The target was N-(5'-phosphoribosyl)anthranilate isomerase from Bacteroidota.

Target sequence: MIVKVCGMRLASNIREAETSGADWMGFIFYERSPRFVGTLPEYLPQHLQRVGVFVNSDYSYIINKVCQFRLDYVQLHGQESPELCRSLHQAGAGVIKAFALREPDDLKQTALYAPYCDWFLFDTPSDAYGGSGKRFDWKLLDSYEGPLPFLLSGGLSPESIESLSRFRNPWWQGIDLNSGFELHPGEKDIPRLKTFINLFKTLDL

Starting nanobody, numbered sequentially along the chain: QVQLVETGGGLVQPGGSLRLSCTASGFKGRILTMTWYRQAPGKQRELVAVIYSFFGMTNYTDSVRGRFTISRDNTKNMVYLQMNSLKPEDTAVYYCNVDGQNSWGQGTQVTVSS

Here is the predicted structure of the unmutated complex.
């Protein structure tokens, strides 16, 4: 199971999070996000895969950030076309396409993206968020037919451990951690993060 | 389980050439980064060369730049190291790696001596 820690900004916080047991580290390049990483941090992770998160950015902007941050993956979290995914995939970037799930029909569009992506990320729609750690009904994913692996996202927190311990899906391969593990937007609570990741990785999934 | 198999090592004279090959199997999904390392007796394993799937970008440690060339075949999940103008200092066991995984093959011995 992959553990992604998203919304990193500060060099010291990045150094500490790199030792948390996380596999992927995310950087947000959407200027309206309170977690927007506006300038290159003095330290980038050297032992994790780096993920850039974009919302409706053009190809040139994305490629620039891949070079600047030495990204392994680009995560497309808006209404990006399958054609943009194809272009990034052909350039050799790892490609993650995010989908906000409200109802089963939201999964139908994944077939258009599957040839051009390496991963999917399934998220709660933004207008449905609170602090509980589970927003969309994960049973919606029973109708997901693959073939891509996916990350489960959307308001995960320490309280999500019980629900995660019971969740089963043949294509489920990881989780995305962000706001539920912060002191402030863009600054992770490292003890909370380490404790949760250690517990999550002991689950028999 | 990721399995890595290195081949192509041998004994050569200074100034000679060798071509190393590595096959990766058991890997989930697409391999984004392939790397050659080497380890001389009594020393730590050191980076030699890296190739990224992103536009086929490459990088080399300074001691091999201009002499070694890394390349890959994505359809076969293979990485190669063409080693030219070999020096006694290049004597080591050579290992490949994929995506920085802590999984290693047996390596292939390269010995450069007169």
């Amino acid at each position: 199971m992959i553990v992604k820690v998203c919304g990193m900004r500060l060099a010291s916080n990045i150094r500490e999070a790199e030792t948390s047991g996380a596999d992927w580290m995310g950087f947000i390049f959407y200027e309206r996000s309170p977690r927007f990483v506006g300038t290159l941090p003095e330290y980038l992770p050297q032992h994790l895969q780096r993920v850039g998160v974009f919302v409706n950015s053009d190809y040139s902007y994305i490629i620039n950030k891949v070079c600047q941050f030495r990204l392994d993956y680009v995560q497309l979290h808006g209404q990006e076309s399958p054609e943009l995914c194809r272009s990034l995939h052909q350039a050799g970037a790892g490609v993650i396409k995010a989908f906000a799930l409200r109802e089963p029909d939201d999964l139908k569009q994944t077939a258009l993206y599957a040839p051009y992506c390496d991963w999917f990320l399934f998220d709660t729609p933004s207008d449905a968020y609170g602090g509980s750690g589970k927003r969309f009904d994960w049973k919606l994913l029973d109708s997901y037919e693959g073939p891509l692996p996916f990350l489960l996202s959307g308001g995960l927190s320490p309280e999500s451990i019980e629900s995660l311990s019971r969740f089963r899906n043949p294509w489920w391969q990881g989780i995305d951690l962000n706001s539920g593990f912060e002191l402030h937007p863009g600054e992770k609570d490292i003890p909370r993060l380490k404790t949760f990741i250690n517990l999550f990785k002991t689950l028999d999934l | 389980q990721v399995q890595l198999v290195e081949t192509g090592g041998g004994l050569v004279q200074p100034g000679g050439s060798l071509r190393l090959s590595c096959t990766a199997s058991g890997f989930k999904g697409r391999i984004l980064t392939m790397t050659w390392y080497r380890q001389a007796p009594g020393k730590q394993r050191e980076l030699v060369a890296v190739i990224y799937s992103f536009f086929g970008m490459t990088n080399y440690t300074d001691s091999v730049r201009g002499r070694f060339t890394i390349s890959r075949d994505n359809t076969k999940n293979m990485v190669y190291l063409q080693m030219n103008s070999l020096k006694p200092e290049d004597t080591a066991v050579y290992y490949c790696n994929v995506d920085g995984q802590n999984s290693w093959g047996q390596g292939t011995q390269v010995t450069v001596s007169s």

All structures and binding outcomes here were predicted by computation, and none was measured in an experiment.

## Mutant 1: S53R

With S53R, the binder was predicted to bind the target far more tightly. The starting design had no reliable binding mode, whereas the mutant settled with Arg53, in CDR2, against the target's loop residue Gly92. Glycine leaves the backbone exposed for a long side chain to lie along, although this contact alone hardly explained so large a gain. S53R was carried forward as the running best.

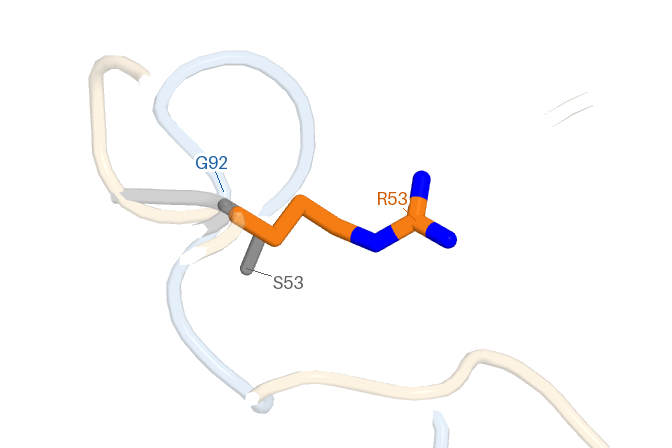
S53R beside target Gly92, with the old side chain in gray, the new one in orange and target residues in blue. These views use one predicted model apiece and draw its polar contacts as dashes; the description keeps to bonds found in a majority of the models.

## Mutant 2: L32Y + D99L

Introducing L32Y + D99L sharply decreased the predicted affinity. Leu32 in CDR1 had rested on the target's Asp72, Tyr73 and Gly94, while Asp99 in CDR3 had only grazed its Gln49. The mutant could not be placed reliably on the target. Tyrosine may have been too bulky for the leucine's site, but the two effects could not be separated.

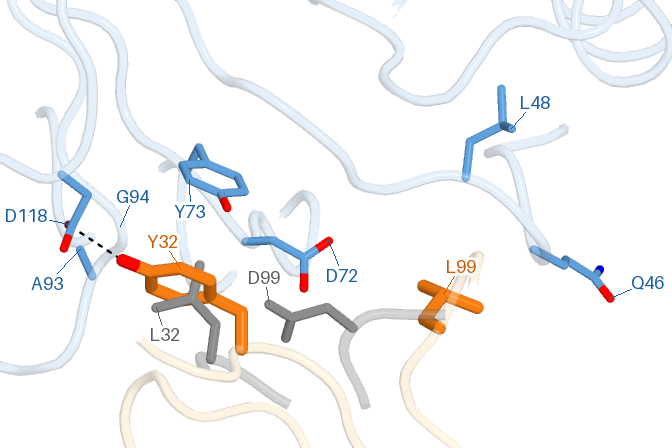
L32Y + D99L, with target residues including Asp72, Tyr73 and Gly94.

## Mutant 3: L32P + F55G

The L32P + F55G mutant showed a large loss of predicted affinity. It had no dependable pose, so Leu32's contacts were gone, as were the packing and backbone hydrogen bond between Phe55, in CDR2, and the target's helical Ala91. Proline constrains a backbone and glycine loosens it, so either could have disturbed a binding loop.

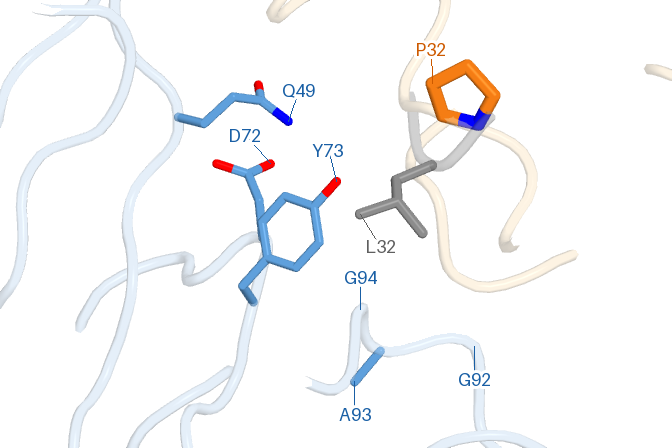
L32P laid onto the earlier design's pose, near target Asp72, Tyr73 and Gly94.

## Mutant 4: Y52R

The Y52R mutant's affinity was estimated to be higher than that of the running best. Tyr52 in CDR2 had made no consistent contact, but arginine donated a hydrogen bond to the backbone of the target's Leu71. Its flexible side chain apparently reached a group that the rigid ring had not. Y52R joined S53R in the running best.

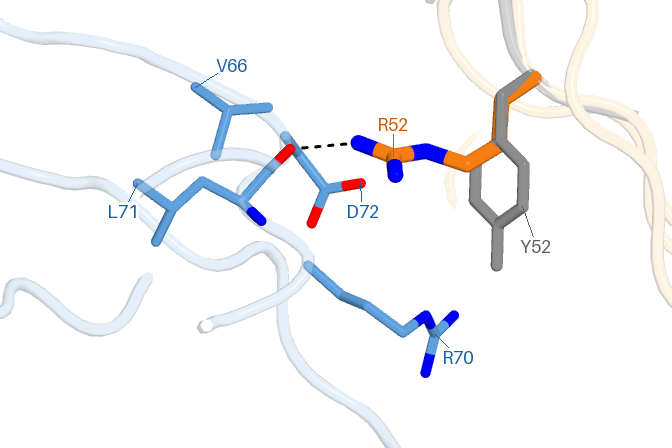
Y52R with target Val66, Arg70, Leu71 and Asp72.

## Mutant 5: R52W

When R52W was made, the binder was predicted to bind much worse. The hydrogen bond to the target's Leu71 disappeared, and tryptophan only brushed its Asp72. A new hydrogen bond from the binder's Thr33 to Asp72 did not compensate. Like tyrosine, this stiff aromatic residue seemed unable to lie closely against the target loop. Arg52 was retained.

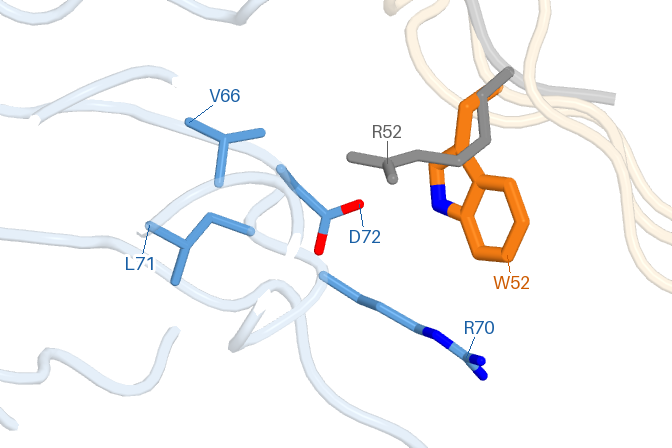
R52W with target Val66, Arg70, Leu71 and Asp72.

## Mutant 6: R53A + G100R

In the case of R53A + G100R, predicted affinity decreased. Ala53 still touched the target's Gly92. In CDR3, where Gly100 had made no lasting contact, arginine packed against the target's His47 and formed a salt bridge with Asp72, but also approached the positively charged Arg50. Either this repulsion or the shorter side chain at 53 might have been responsible, and the pair was discarded.

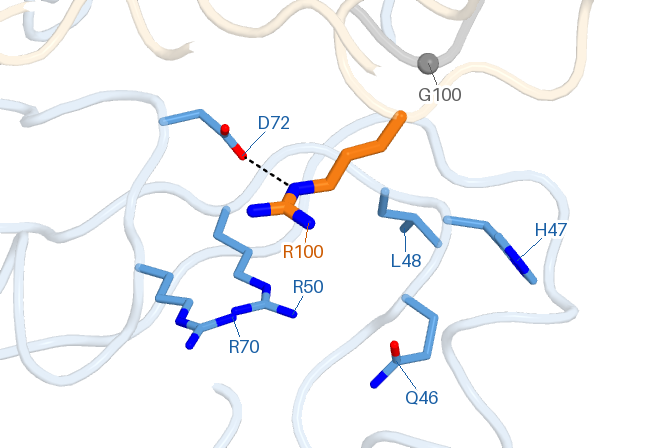
G100R with target residues including His47, Arg50 and Asp72.

## Mutant 7: R53S + F55L

With R53S + F55L, the modelled binding was far weaker. Ser53 replaced packing against the target's Gly92 with a hydrogen bond to its backbone. Leu55 kept the backbone bond to the target's Ala91 but lost the packing there. Target Asp72 gained a hydrogen bond from the binder's Thr33 and a salt bridge with Arg52, while parting from Leu32. The added polar contacts apparently could not replace the lost packing, although neither substitution could be singled out.

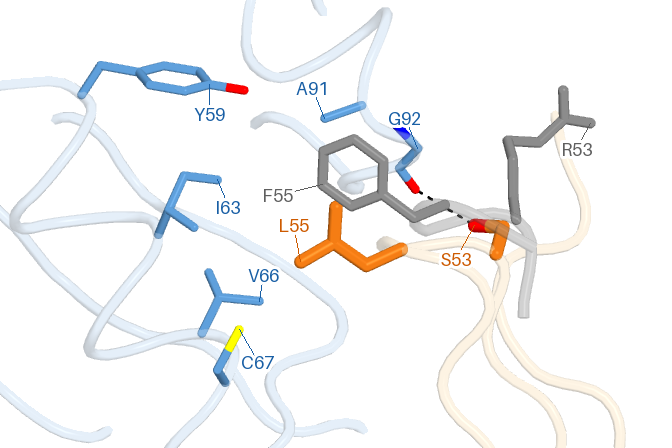
R53S + F55L, with target residues including Ile63, Ala91 and Gly92.

## Mutant 8: R30N

Introducing R30N greatly reduced the predicted affinity. Arg30 in CDR1 had donated hydrogen bonds to the backbones of the target's His89 and Ala93, packed against and hydrogen-bonded to His89 itself, and formed a salt bridge with Asp118. Asparagine, short and neutral, made only glancing contact with His89 and Asp118. It probably lacked both the reach and the charge to sustain this network.

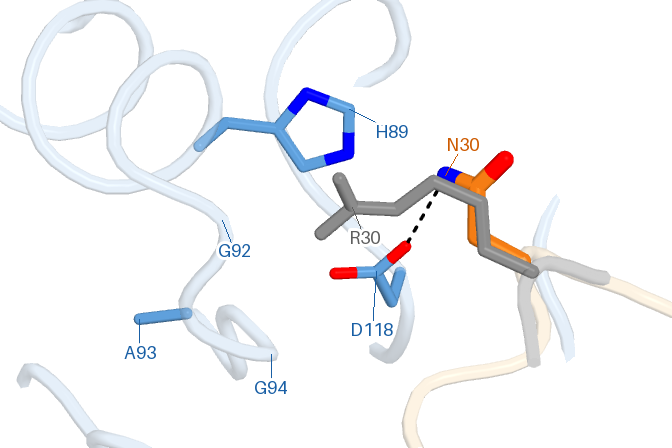
R30N with target residues including His89, Ala93 and Asp118.

## Mutant 9: R30Y

The R30Y mutant gave a steep fall in predicted affinity. No credible complex emerged to replace the one anchored by Arg30. Tyrosine is long, but its single neutral hydroxyl presumably could not serve the target's His89, Ala93 and Asp118 together.

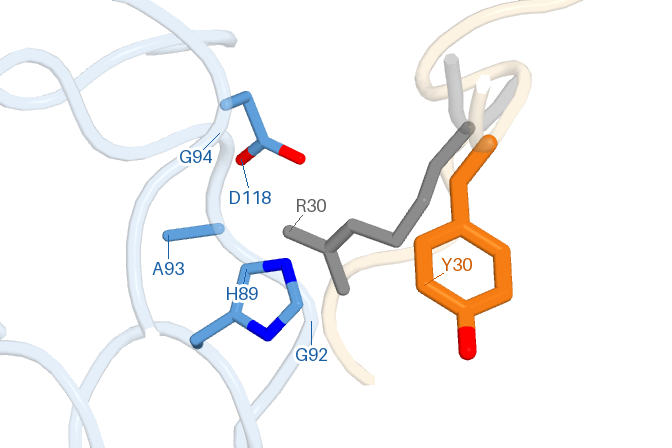
R30Y with target residues including His89, Ala93 and Asp118.

## Mutant 10: F54K

The F54K mutant's affinity was estimated to be far below that of the running best. Phe54 in CDR2 had covered the target's helical Ile63, Val66 and Cys67, along with Ala91, Gly92 and Ala93. With lysine, the binder had no well-defined position. This patch is largely nonpolar, and burying a charge there without a partner would probably be costly.

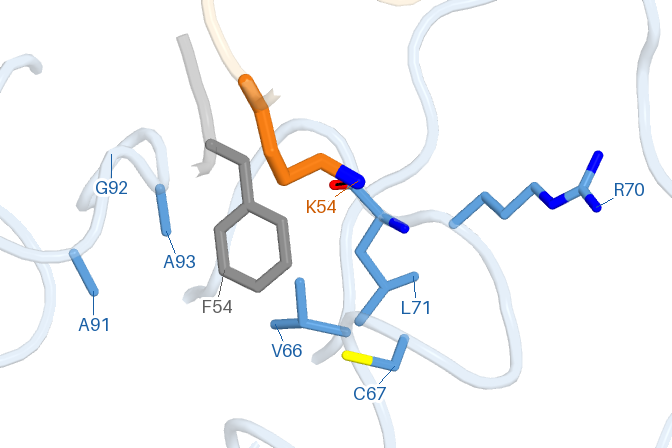
F54K with target residues including Val66, Cys67, Ala91 and Ala93.

## Mutant 11: R30K

When R30K was made, the binder was expected to bind much worse. Lysine still packed against the target's His89, but lost arginine's hydrogen bonds and the salt bridge with Asp118. Elsewhere, the binder's Arg52 moved from the backbone of target Leu71 to that of Arg70, nearing the like-charged Arg50, and Phe54 left target Cys67. Positive charge alone was evidently insufficient, which suggested a need for arginine's broad guanidinium group and its several donors.

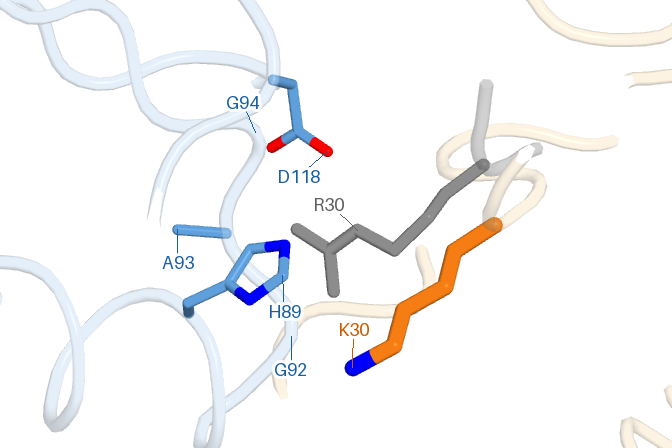
R30K with target residues including His89, Ala93 and Asp118.

## Mutant 12: R30T

In the case of R30T, predicted affinity dropped markedly. Threonine made a hydrogen bond to the target's Asp118, but kept none of the contacts with His89 or Ala93. As with the other replacements for Arg30, a fragment of the network appeared to be a poor substitute for the whole.

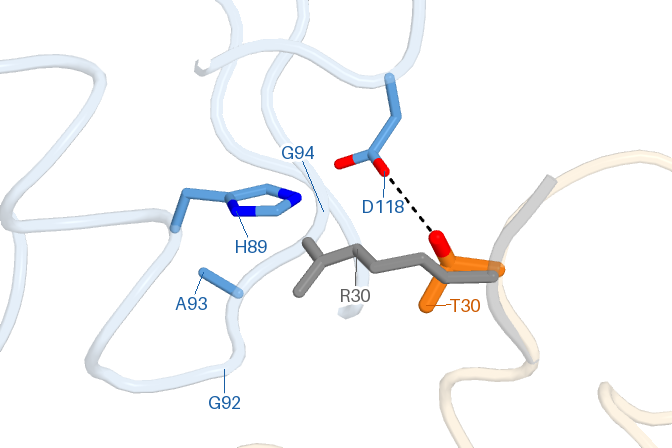
R30T with target residues including His89, Ala93 and Asp118.

## Mutant 13: L32V + F54W

With L32V + F54W, the binder was predicted to bind far less tightly. Val32 kept the target's Tyr73 and Gly94 but not Asp72, and Trp54 kept the nonpolar patch except for Cys67. The binder shifted, bringing Thr33 onto target Gln49, while Arg52 lost its bond to target Leu71 and Phe55 lost hold of target Ala91. The larger ring may have displaced CDR2, though the valine could also have contributed.

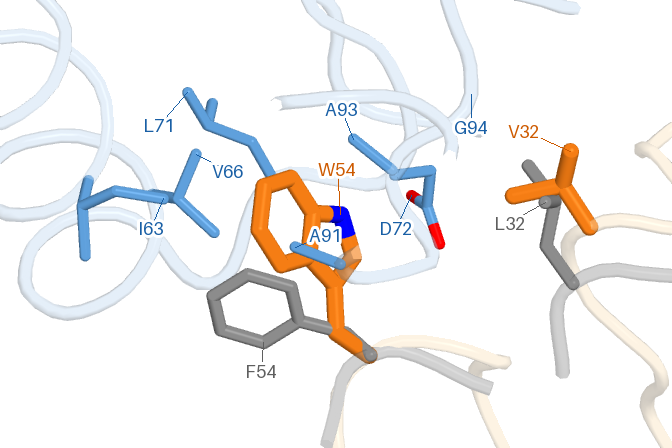
L32V + F54W, with target residues including Ile63, Val66, Asp72 and Gly94.

## Mutant 14: F55V

Introducing F55V strongly decreased the computed affinity. Valine scarcely reached the target's Ala91, losing both the packing and the backbone hydrogen bond. The binder's Arg52 traded target Leu71 for a salt bridge with Asp72, and Phe54 gained a backbone bond to target Gly92, but these did not make up the difference. Together with the glycine and leucine mutants, this suggested that position 55 needed a large packing surface.

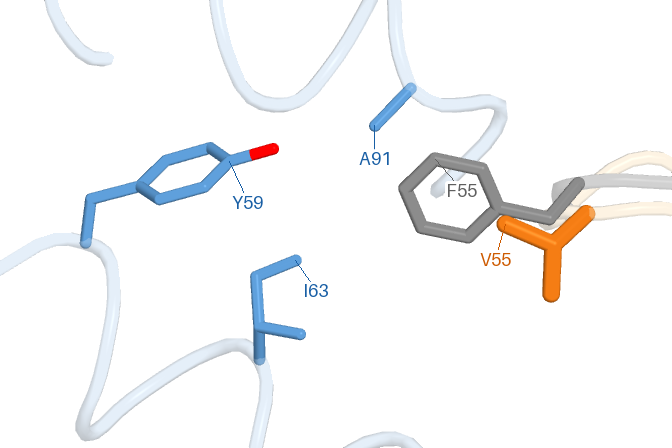
F55V with target Tyr59, Ile63 and Ala91.

## Mutant 15: R53A

The R53A mutant showed a large loss of predicted affinity. Alanine still packed against the target's Gly92, and the only contact lost was between the binder's Leu32 and target Asp72, so the contacts explained little. Because R53A + G100R had suffered less on the same background, Arg100 appeared to have offset part of the damage.

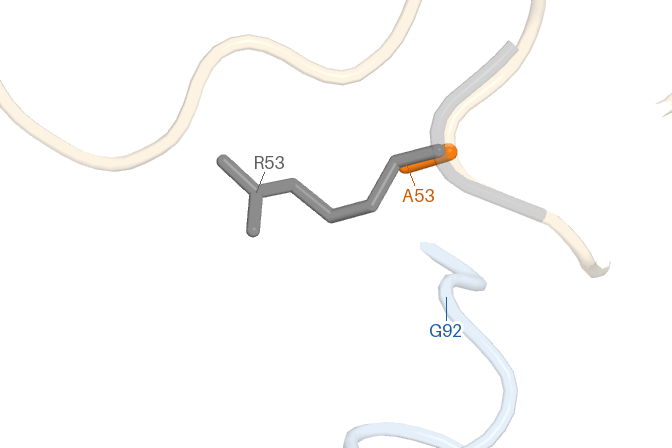
R53A beside target Gly92.

## Mutant 16: F54V + G100F

The F54V + G100F mutant's affinity was estimated to be far higher than that of the running best. Val54 covered less of the nonpolar patch than phenylalanine had, keeping the target's Val66, Gly92 and Ala93. Phe100 laid its ring against the target's His47, Leu48 and Gln49, which glycine had left unengaged. The binder's Tyr37 gained a hydrogen bond to target His47, and Thr33 gained bonds to target Gln49 and Asp72.

In exchange, the binder gave up Leu32's contact with Asp72 and the hydrogen bonds from Arg52 to Leu71 and from Phe55 to Ala91. The new CDR3 packing was a plausible source of the gain, but neither substitution was tested alone. Both entered the running best.

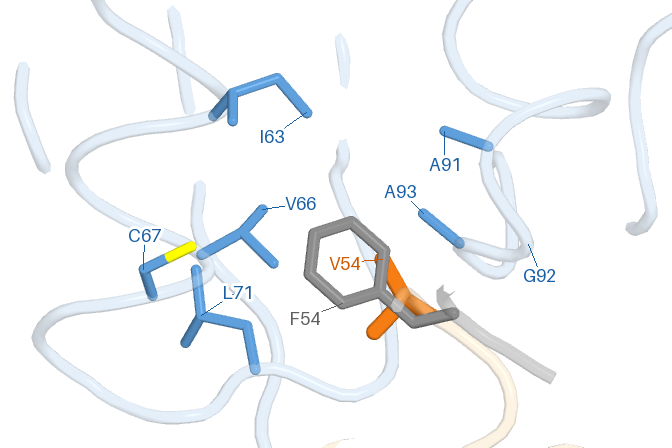
F54V with target residues including Val66, Gly92 and Ala93.

## Mutant 17: R53N

When R53N was made, the binder was predicted to bind about equally well. Asparagine kept the packing against the target's Gly92 and added a hydrogen bond to its backbone. A positive charge at 53 therefore seemed dispensable, at least on this background. The running best kept Arg53.

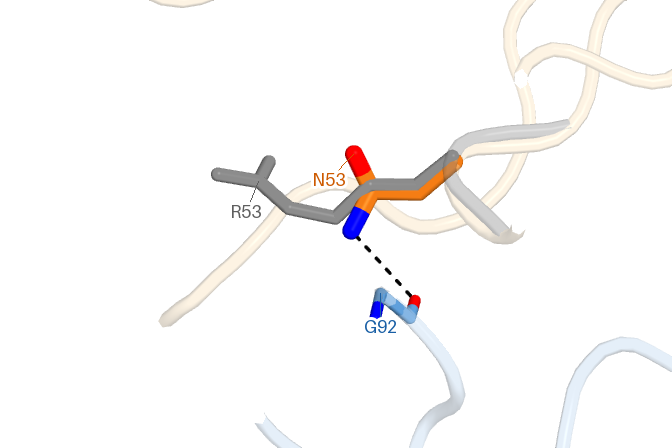
R53N beside target Gly92.

## Mutant 18: R52M

In the case of R52M, predicted affinity stayed about the same. Arg52 had by now formed a salt bridge with the target's Asp72 and packed against Arg70, bonding to its backbone, but lay near the like-charged Arg50. Methionine instead packed against Arg70, Leu71 and Asp72. The binder's Phe55 regained its backbone bond to target Ala91, while Thr33 lost its bond to target Gln49. Packing and relief from repulsion probably balanced the lost polar contacts. Arg52 was kept.

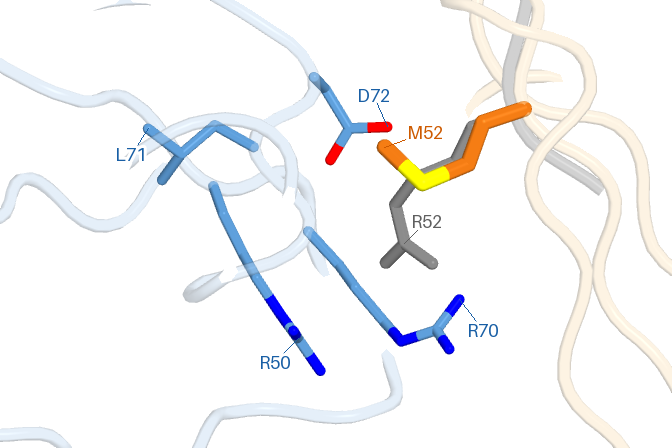
R52M with target Arg50, Arg70, Leu71 and Asp72.

## The overall best design

The best design was mutant 16, carrying Y52R + S53R + F54V + G100F. It had a confidently modelled interface and was predicted to bind far better than the starting nanobody.

Final sequence: QVQLVETGGGLVQPGGSLRLSCTASGFKGRILTMTWYRQAPGKQRELVAVIRRVFGMTNYTDSVRGRFTISRDNTKNMVYLQMNSLKPEDTAVYYCNVDFQNSWGQGTQVTVSS

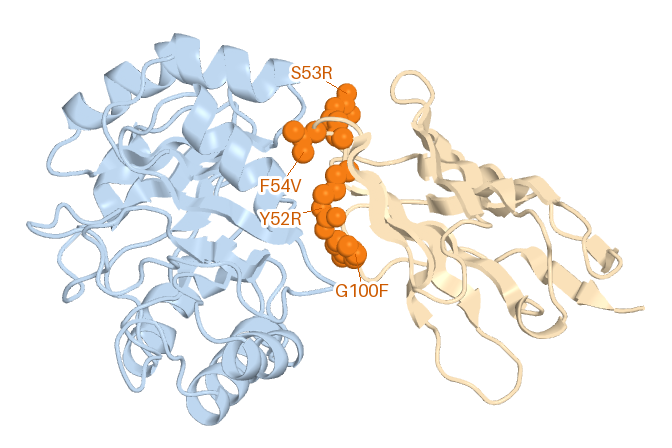
The final complex, with the target in pale blue, the binder in pale orange and side chains that differ from the start as orange spheres.

## What the target wanted from a binder

The predictions favored arginine at binder position 30, linking the target's His89, Ala93 and Asp118; even lysine could not replace it. They also favored nonpolar cover for the target's helical patch, with Val54 on Val66, Gly92 and Ala93, Phe55 on Ile63, Cys67 and Ala91, and Met57 on Val66 and Arg70. A charge at 54 and a smaller residue at 55 were changes to avoid.

Position 52 suited a long, flexible side chain, arginine or methionine, along the target's Arg70 to Asp72, rather than an aromatic ring. Position 53 accepted arginine or asparagine against target Gly92, while designs with alanine or serine fared poorly. Leu32, on target Tyr73 and Gly94, seemed best left alone, although it was only ever changed alongside another residue.

Finally, the predictions favored engaging the target's His47 to Gln49. The binder's Phe100 packed along this stretch, its framework residues Tyr37 and Leu47 met His47, and its Thr33 and Asp99 hydrogen-bonded to Gln49. The support for a ring at 100 came only in combination with valine at 54.